Nanobody replacements at a strand and helix site on a single-stranded DNA-binding protein

This site asks a binder to handle two kinds of chemistry at once. Its strands display aromatic side chains that can be buried, while a neighboring helix carries carboxylates that are costly to take out of water without a polar partner. The target is the single-stranded DNA-binding protein of Synechococcaceae cyanobacterium SM2_3_2, and the binder is a 123-residue nanobody.

Target sequence: MNQVILIGHLTANPESRYFASGANVTHFRIAVDRPKPRENQPQTDFFHCQAWGKLGDIISEFTRMGHQVAVQGSIHIESYDYEGQLRWKTYVKAENVRFLTSKAEATRLTEVREATAV

Starting nanobody: QVQLQESGGGLVQAGGSLRLTCALSERDLSNYLVGWFRQPPGKEREFVASLFWRSGNTHYTDSVKGRFTISRDNAENTLYLQMNSLKTEDTAVYYCAAKRFNGGSDSSGRFYWGQGTQVTVSS

Here is the predicted structure of the unmutated complex.
């Protein structure tokens, strides 16, 4: 069994790649705050995520930096050669995503920008 | 089935600019992802840039970032690719592409293609 569930905020706008074959992938990174971090430890974990196909398109269309999402998927570890050295990358392959910042809320928060009177 | 017609290709010197145009036959493009691919001589067709019609969200391949701009005209159902600072490696047949994106439905993910327009960048 390989399953992970994360709730966090996008650290940047998603990045998508499209292939002539019809395949596509969307890369996004989410920040997940640690619940009780100690002063000498990291406060936030960053997870690199991939979503393929329709899910990738949905994420690319409807999410932006700062949006909150719930991601359900699996952890993938891939090895590759770099200049004769074995290297590793780890990512979450998204299987489901829930948008926790509604379209209306995202629009309202962006448009409700206090003139510097506050 | 959406139909696509490219225009605006041609011969241009390195460092020059060119603007490609794609007319799309679909009346409502709000559920479409549209974009440009190119096929360099002797190579496979490769992604250049994309735009989600409703949101305006864009994506670019690394080699064209800062030089190419994808845009649309909602009223004319027209997609553009502004190509600046052209290099000889940008020489290719450029294809307009579109796929239907449905938030609540599965889609094939297959692109509909135009016939292509030749761009040749001379040194």
């Amino acid at each position: 069994m390989n399953q992970v569930i994360l709730i966090g905020h996008l650290t940047a706008n998603p990045e998508s790649r499209y292939f002539a074959s019809g395949a596509n992938v969307t890369h996004f990174r989410i920040a997940v705050d640690r619940p009780k971090p100690r002063e000498n430890q990291p406060q936030t974990d960053f997870f690199h995520c991939q979503a393929w196909g329709k899910l990738g398109d949905i994420i690319s269309e409807f999410t932006r930096m700062g949006h909150q999402v719930a991601v359900q998927g699996s952890i993938h570890i891939e090895s590759y050669d770099y200049e004769g050295q074995l290297r590793w990358k780890t990512y979450v392959k998204a299987e489901n995503v829930r948008f926790l910042t509604s379209k209306a809320e995202a629009t309202r928060l962006t448009e409700v920008r206090e003139a510097t009177a506050v | 089935q959406v139909q696509l017609q490219e225009s605006g290709g041609g011969l241009v010197q390195a460092g020059g600019s060119l603007r490609l145009t794609c007319a799309l036959s679909e009346r409502d493009l709000s559920n479409y992802l549209v974009g440009w691919f190119r096929q360099p001589p002797g190579k496979e067709r490769e992604f250049v840039a994309s735009l989600f019609w409703r949101s305006g969200n864009t994506h670019y391949t690394d080699s064209v970032k800062g030089r190419f701009t994808i845009s649309r005209d909602n009223a004319e159902n027209t997609l553009y690719l502004q190509m600046n600072s052209l290099k000889t490696e940008d020489t290719a047949v450029y294809y307009c592409a579109a796929k239907r994106f449905n938030g609540g439905s599965d889609s094939s993910g297959r692109f509909y293609w135009g016939q292509g327009t030749q761009v040749t960048v001379s040194s």

Every structure and binding outcome here comes from computation, not experiment. Numbering runs sequentially along each chain and follows no antibody scheme.

At the start, binder L33, F37, F47, S50, K99 and F111 surround target Y18, while parts of CDR2 and CDR3 meet the helix at target D57, S60 and E61. Each variant is built on the best design so far.

Variant 1 is F101Y+D106W, both in CDR3. F101 rests against target D57 and E61, and D106 has no lasting contact. With this pair, predicted affinity decreases. Y101 keeps the packing and adds a hydrogen bond to target E61, while W106 finds no partner. Elsewhere, binder H59 leaves target E15 and binder D62 comes near it, so like-charge repulsion may contribute.

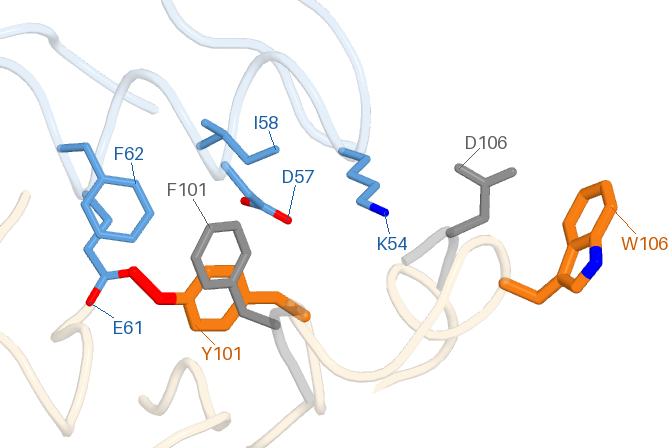
F101Y+D106W near target D57 and E61, with old side chains in gray, new ones in orange and target residues in blue. These views use one predicted model apiece and draw its polar contacts as dashes; a bond that most other predictions lack is treated as absent in the text.

Variant 2 is N57K+G109L. In CDR2, N57 hydrogen-bonds to target R64 and the backbone of target S60 and E61; in CDR3, G109 grazes target G22. Taken together, the replacements appear to disfavor modelled binding. The nanobody cannot be placed reliably, so its new contacts are unknown. A lysine beside target R64 could be repelled, but neither replacement is isolated.

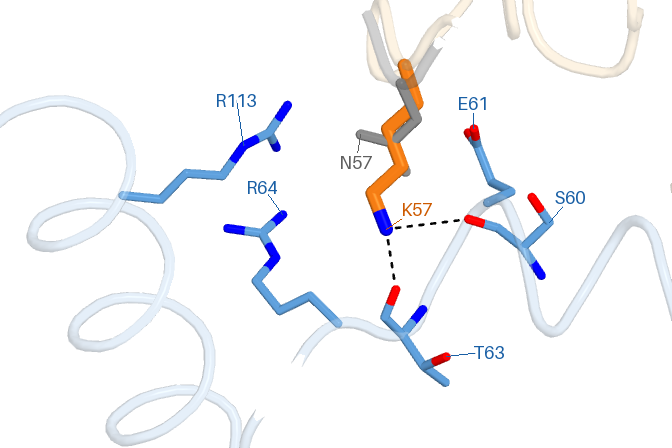
N57K with target S60, E61 and R64.

Variant 3 is F52G+G103P. The CDR2 ring of F52 lies across target D57, S60 and E61, and G103 in CDR3 brushes target K54. Predicted binding holds about steady, and the pair is not kept. G52 scarcely reaches target E61 and P103 has no stable contact, but binder S55 gains a backbone hydrogen bond to target E61 and binder F47 meets target R17. The ring may be dispensable, or these gains may offset its loss.

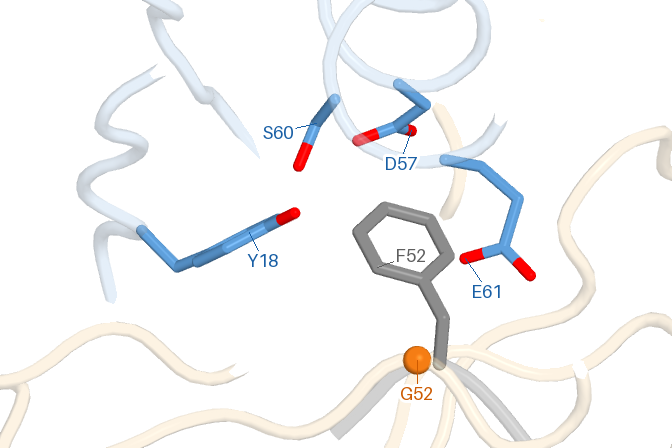
F52G with target D57, S60 and E61.

Variant 4 is S50N+S105M. S50 in CDR2 sits against target Y18, while S105 in CDR3 has no regular partner. Against the best design so far, this is predicted to be a poorer binder. N50 still touches target Y18 and M105 stays free, but binder F37, N57 and H59 each lose a contact. A larger residue at position 50 may nudge the interface out of register.

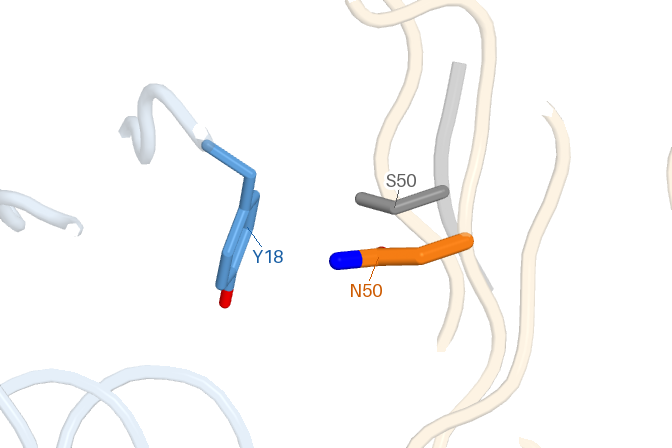
S50N beside target Y18.

Variant 5 is F52L+R54H, both in CDR2. F52 covers target D57, S60 and E61, and binder R54 only skims target E61 and F62. With these replacements, affinity is expected to fall sharply. No dependable pose emerges. Branched leucine may fit the helix less well than a flat ring, or losing arginine may weaken attraction to the acidic surface.

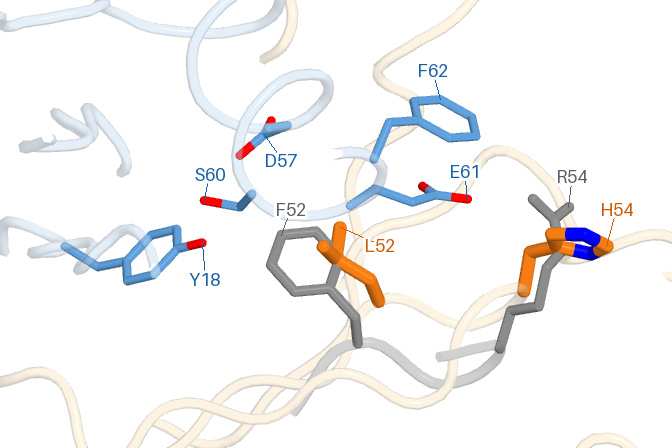
F52L+R54H with target D57, S60, E61 and F62.

Variant 6 is K99R, in CDR3. K99 leans on target Y18, hydrogen-bonds to target N24 and forms a salt bridge with target D57. On its own, the replacement appears neutral for predicted binding and is not kept. Arginine retains these contacts and adds a hydrogen bond to the backbone of target G22. Binder H59 loses contacts with target E15 and S16, which may cancel the gain.

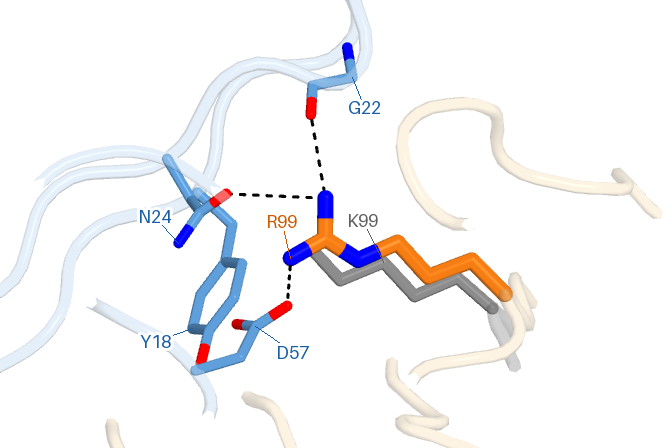
K99R among target Y18, G22, N24 and D57.

Variant 7 is L33M+S55Y. L33 in CDR1 touches target Y18, and S55 in CDR2 hydrogen-bonds to target E61. Computed binding deteriorates relative to the best design so far. The pose is uncertain. Tyrosine probably cannot put its hydroxyl where serine does, though methionine could also disturb the packing around target Y18.

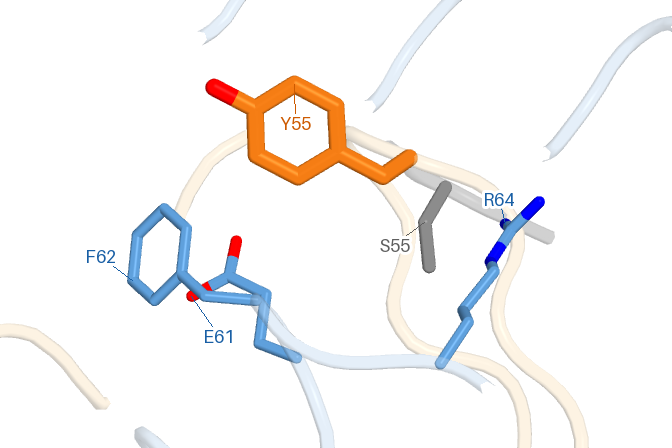
S55Y with target E61, F62 and R64.

Variant 8 is F52L+S55A. Both original residues meet target E61, F52 through packing and S55 through a hydrogen bond. The pair is predicted to leave a much poorer binder, with no trustworthy pose. Alanine removes a hydroxyl suited to a carboxylate. Leucine is shared with variant 5, which makes it a suspect too, although it is not isolated in either.

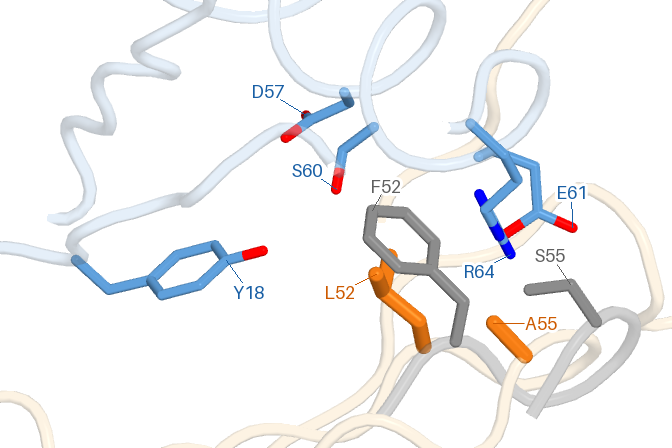
F52L+S55A with target D57, S60 and E61.

Variant 9 is N57Q, which lengthens by one methylene the amide linking target R64 to the backbone of target S60 and E61. With this replacement, predicted affinity drops steeply. There is no reliable pose to inspect. Since the functional group is unchanged, the position seems to depend on asparagine's shorter reach.

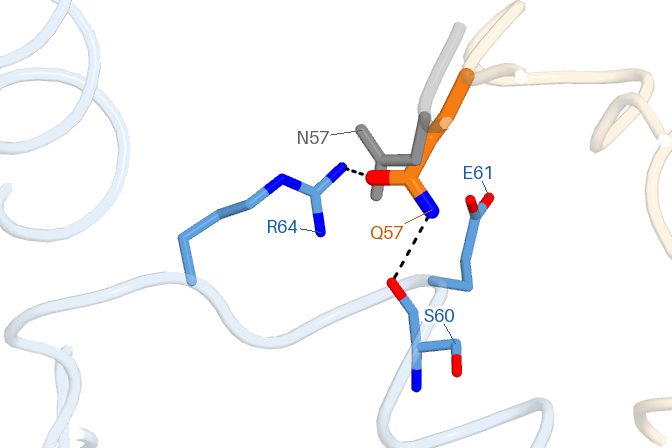
N57Q beside target S60, E61 and R64.

Variant 10 is S50Y+G103Y. S50 adjoins target Y18, and G103 lightly touches target K54. Together, the replacements appear to disfavor modelled binding strongly. The complex has no settled geometry. Crowding around target Y18 would agree with variant 4, but losing glycine's flexibility in CDR3 could also matter.

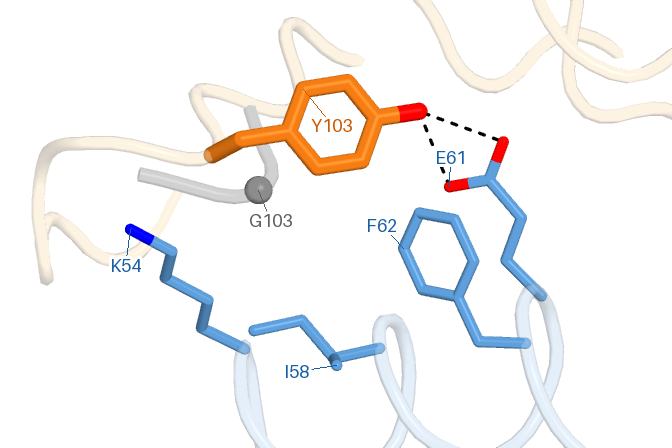
G103Y with target K54, I58, E61 and F62.

Variant 11 is F101Y alone, at the ring lying against target D57 and E61. Predicted binding weakens versus the best design so far. The hydrogen bond to target E61 forms again, while binder N57 and H59 lose their bonds to the backbone of target S60 and S16, respectively. Accommodating the hydroxyl seems to cost more than it earns, so variant 1 can be explained without D106W.

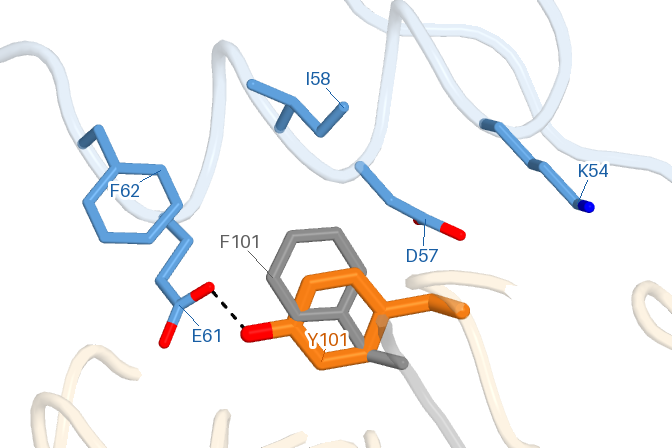
F101Y with target D57, I58 and E61.

Variant 12 is K99R+F111Y, both in CDR3. Both original residues press on target Y18, and K99 also engages target N24 and D57. The pair is predicted to make a better binder and is carried forward. R99 keeps only the salt bridge to target D57, and Y111 lies against target G22. Since K99R alone is neutral, the gain probably comes from F111Y or the combination; the contacts do not explain it.

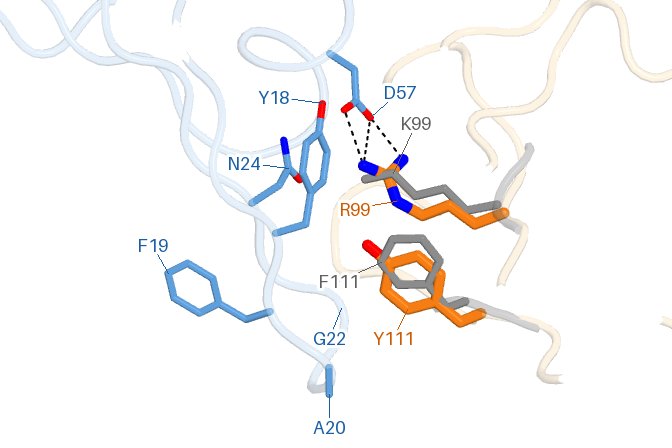
K99R+F111Y with target Y18, G22, N24 and D57.

Variant 13 is N102P, at a CDR3 residue that just reaches target K54. With proline here, affinity is expected to increase, and the replacement is kept. P102 settles against target K54. Binder N57 and H59 gain hydrogen bonds to target E61 and S60, respectively, although N57 loses its bond to the target S60 backbone. Proline may stiffen the loop in a useful shape while offering a nonpolar surface to the lysine's carbon chain.

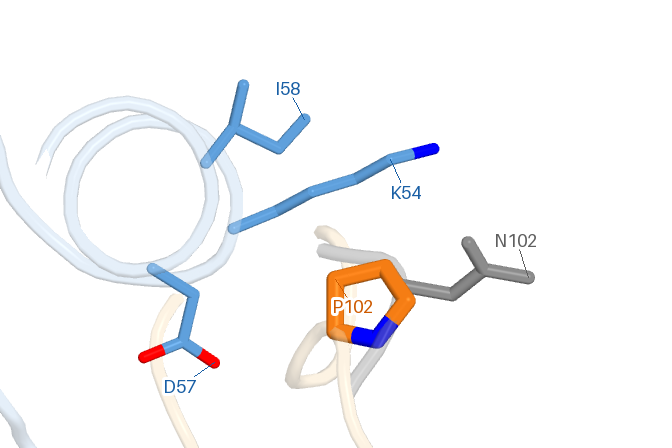
N102P near target K54, D57 and I58.

Variant 14 is S55D+Y111W. S55 hydrogen-bonds to target E61, and Y111 rests on target G22. As a pair, these appear highly unfavorable to computed binding. No credible pose results. Aspartate would plausibly repel target E61, and tryptophan may be too bulky, but their effects cannot be separated.

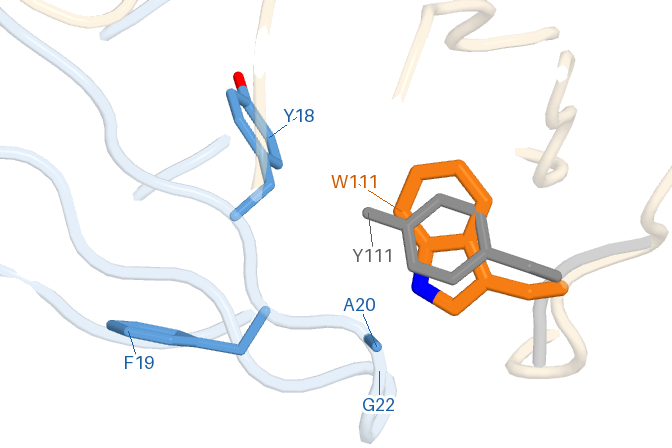
Y111W, laid onto the earlier design's pose, with target Y18, F19, A20 and G22.

Variant 15 is F52S+G104S. F52 now contacts target S60 and E61, and G104 in CDR3 grazes target K54. Predicted binding improves over the best design so far, and both replacements are carried forward. S52 hydrogen-bonds to target E61, S104 remains marginal, and binder F101 loses a contact with target F62. A small donor may suit the carboxylate better than a hydrophobic group, consistent with the glycine and leucine variants, though G104S may contribute.

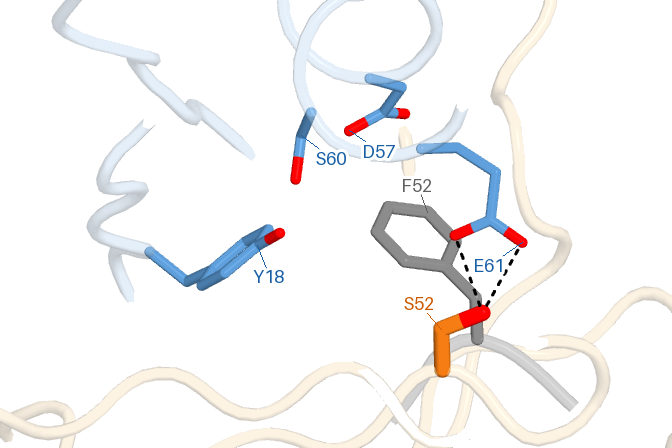
F52S with target D57, S60 and E61.

Variant 16 is R99N+F101L. R99 forms a salt bridge with target D57, and F101 covers target D57 and E61. Against the best design so far, the prediction is a far poorer binder. Its placement is unresolved. Losing the positive charge, the aromatic surface or both probably loosens CDR3's hold on the helix.

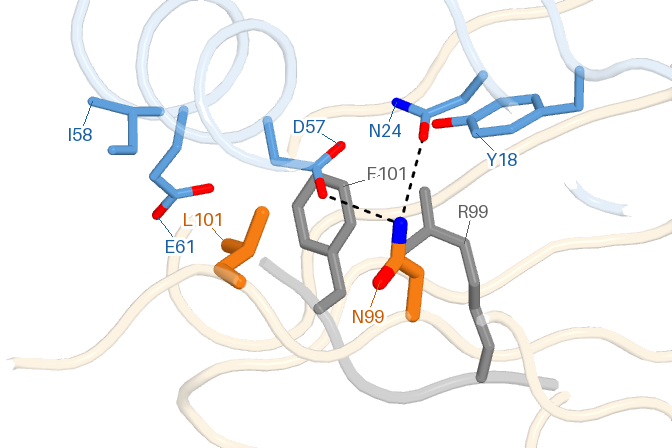
R99N+F101L with target Y18, N24, D57 and E61.

Variant 17 is N57D, at the amide that hydrogen-bonds to target R64. With aspartate here, predicted affinity decreases greatly, and no pose can be trusted. A salt bridge to the arginine looks possible on paper, but aspartate lacks the amide's hydrogen-bond donor and brings negative charge near target E61, either of which may outweigh it.

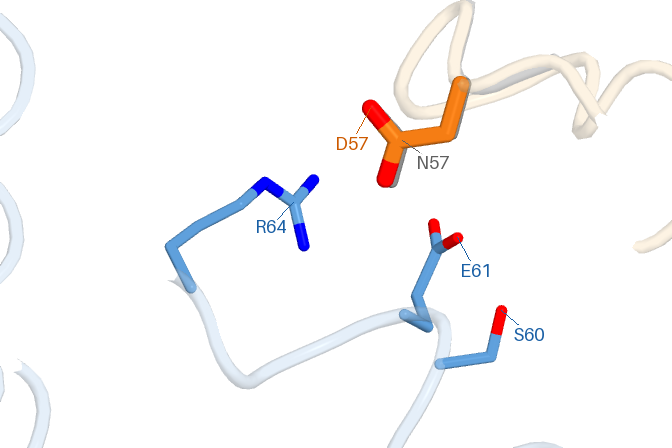
N57D, laid onto the earlier design's pose, with target S60, E61 and R64.

The best design overall is variant 15, which carries F52S+K99R+N102P+G104S+F111Y. It is predicted to bind far better than the starting nanobody, with moderate confidence in the modelled interface.

Final sequence: QVQLQESGGGLVQAGGSLRLTCALSERDLSNYLVGWFRQPPGKEREFVASLSWRSGNTHYTDSVKGRFTISRDNAENTLYLQMNSLKTEDTAVYYCAARRFPGSSDSSGRYYWGQGTQVTVSS

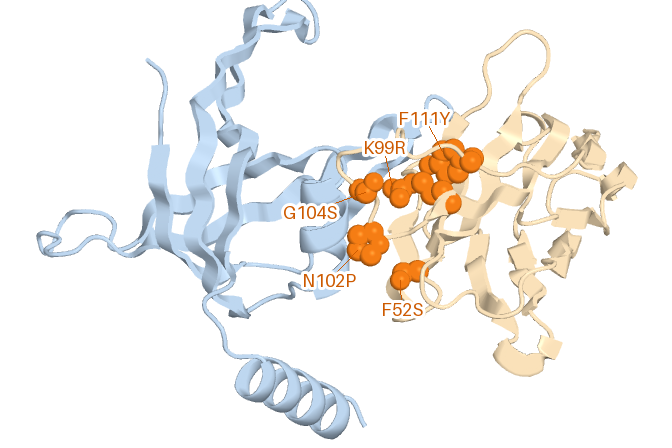
The whole final complex, with the target in pale blue, the binder in pale orange and side chains that differ from the start as orange spheres.

On the strands, the predictions favor a largely nonpolar cradle for target Y18, F19 and A20, built from binder L33, F37, R45, F47, S50 and W113, with Y111 against target G22. Polar contacts border it: binder H59 bonds to the backbone of target S16, and binder D62 and K65 pair with target R17 and E15, respectively.

Along the helix, they favor small hydroxyl donors at binder positions 52 and 55 for target E61, asparagine at 57 for target R64, and a positive charge at 99 for target D57. Phenylalanine is preferred at binder position 101, followed by proline at 102, which ends up against target I58.

The clearest things to avoid in the binder are glutamine or aspartate at 57 and tyrosine at 101, each predicted to weaken binding alone. Paired replacements also argue, less directly, against enlarging S50, placing leucine at 52, replacing S55 or removing the charge at 99.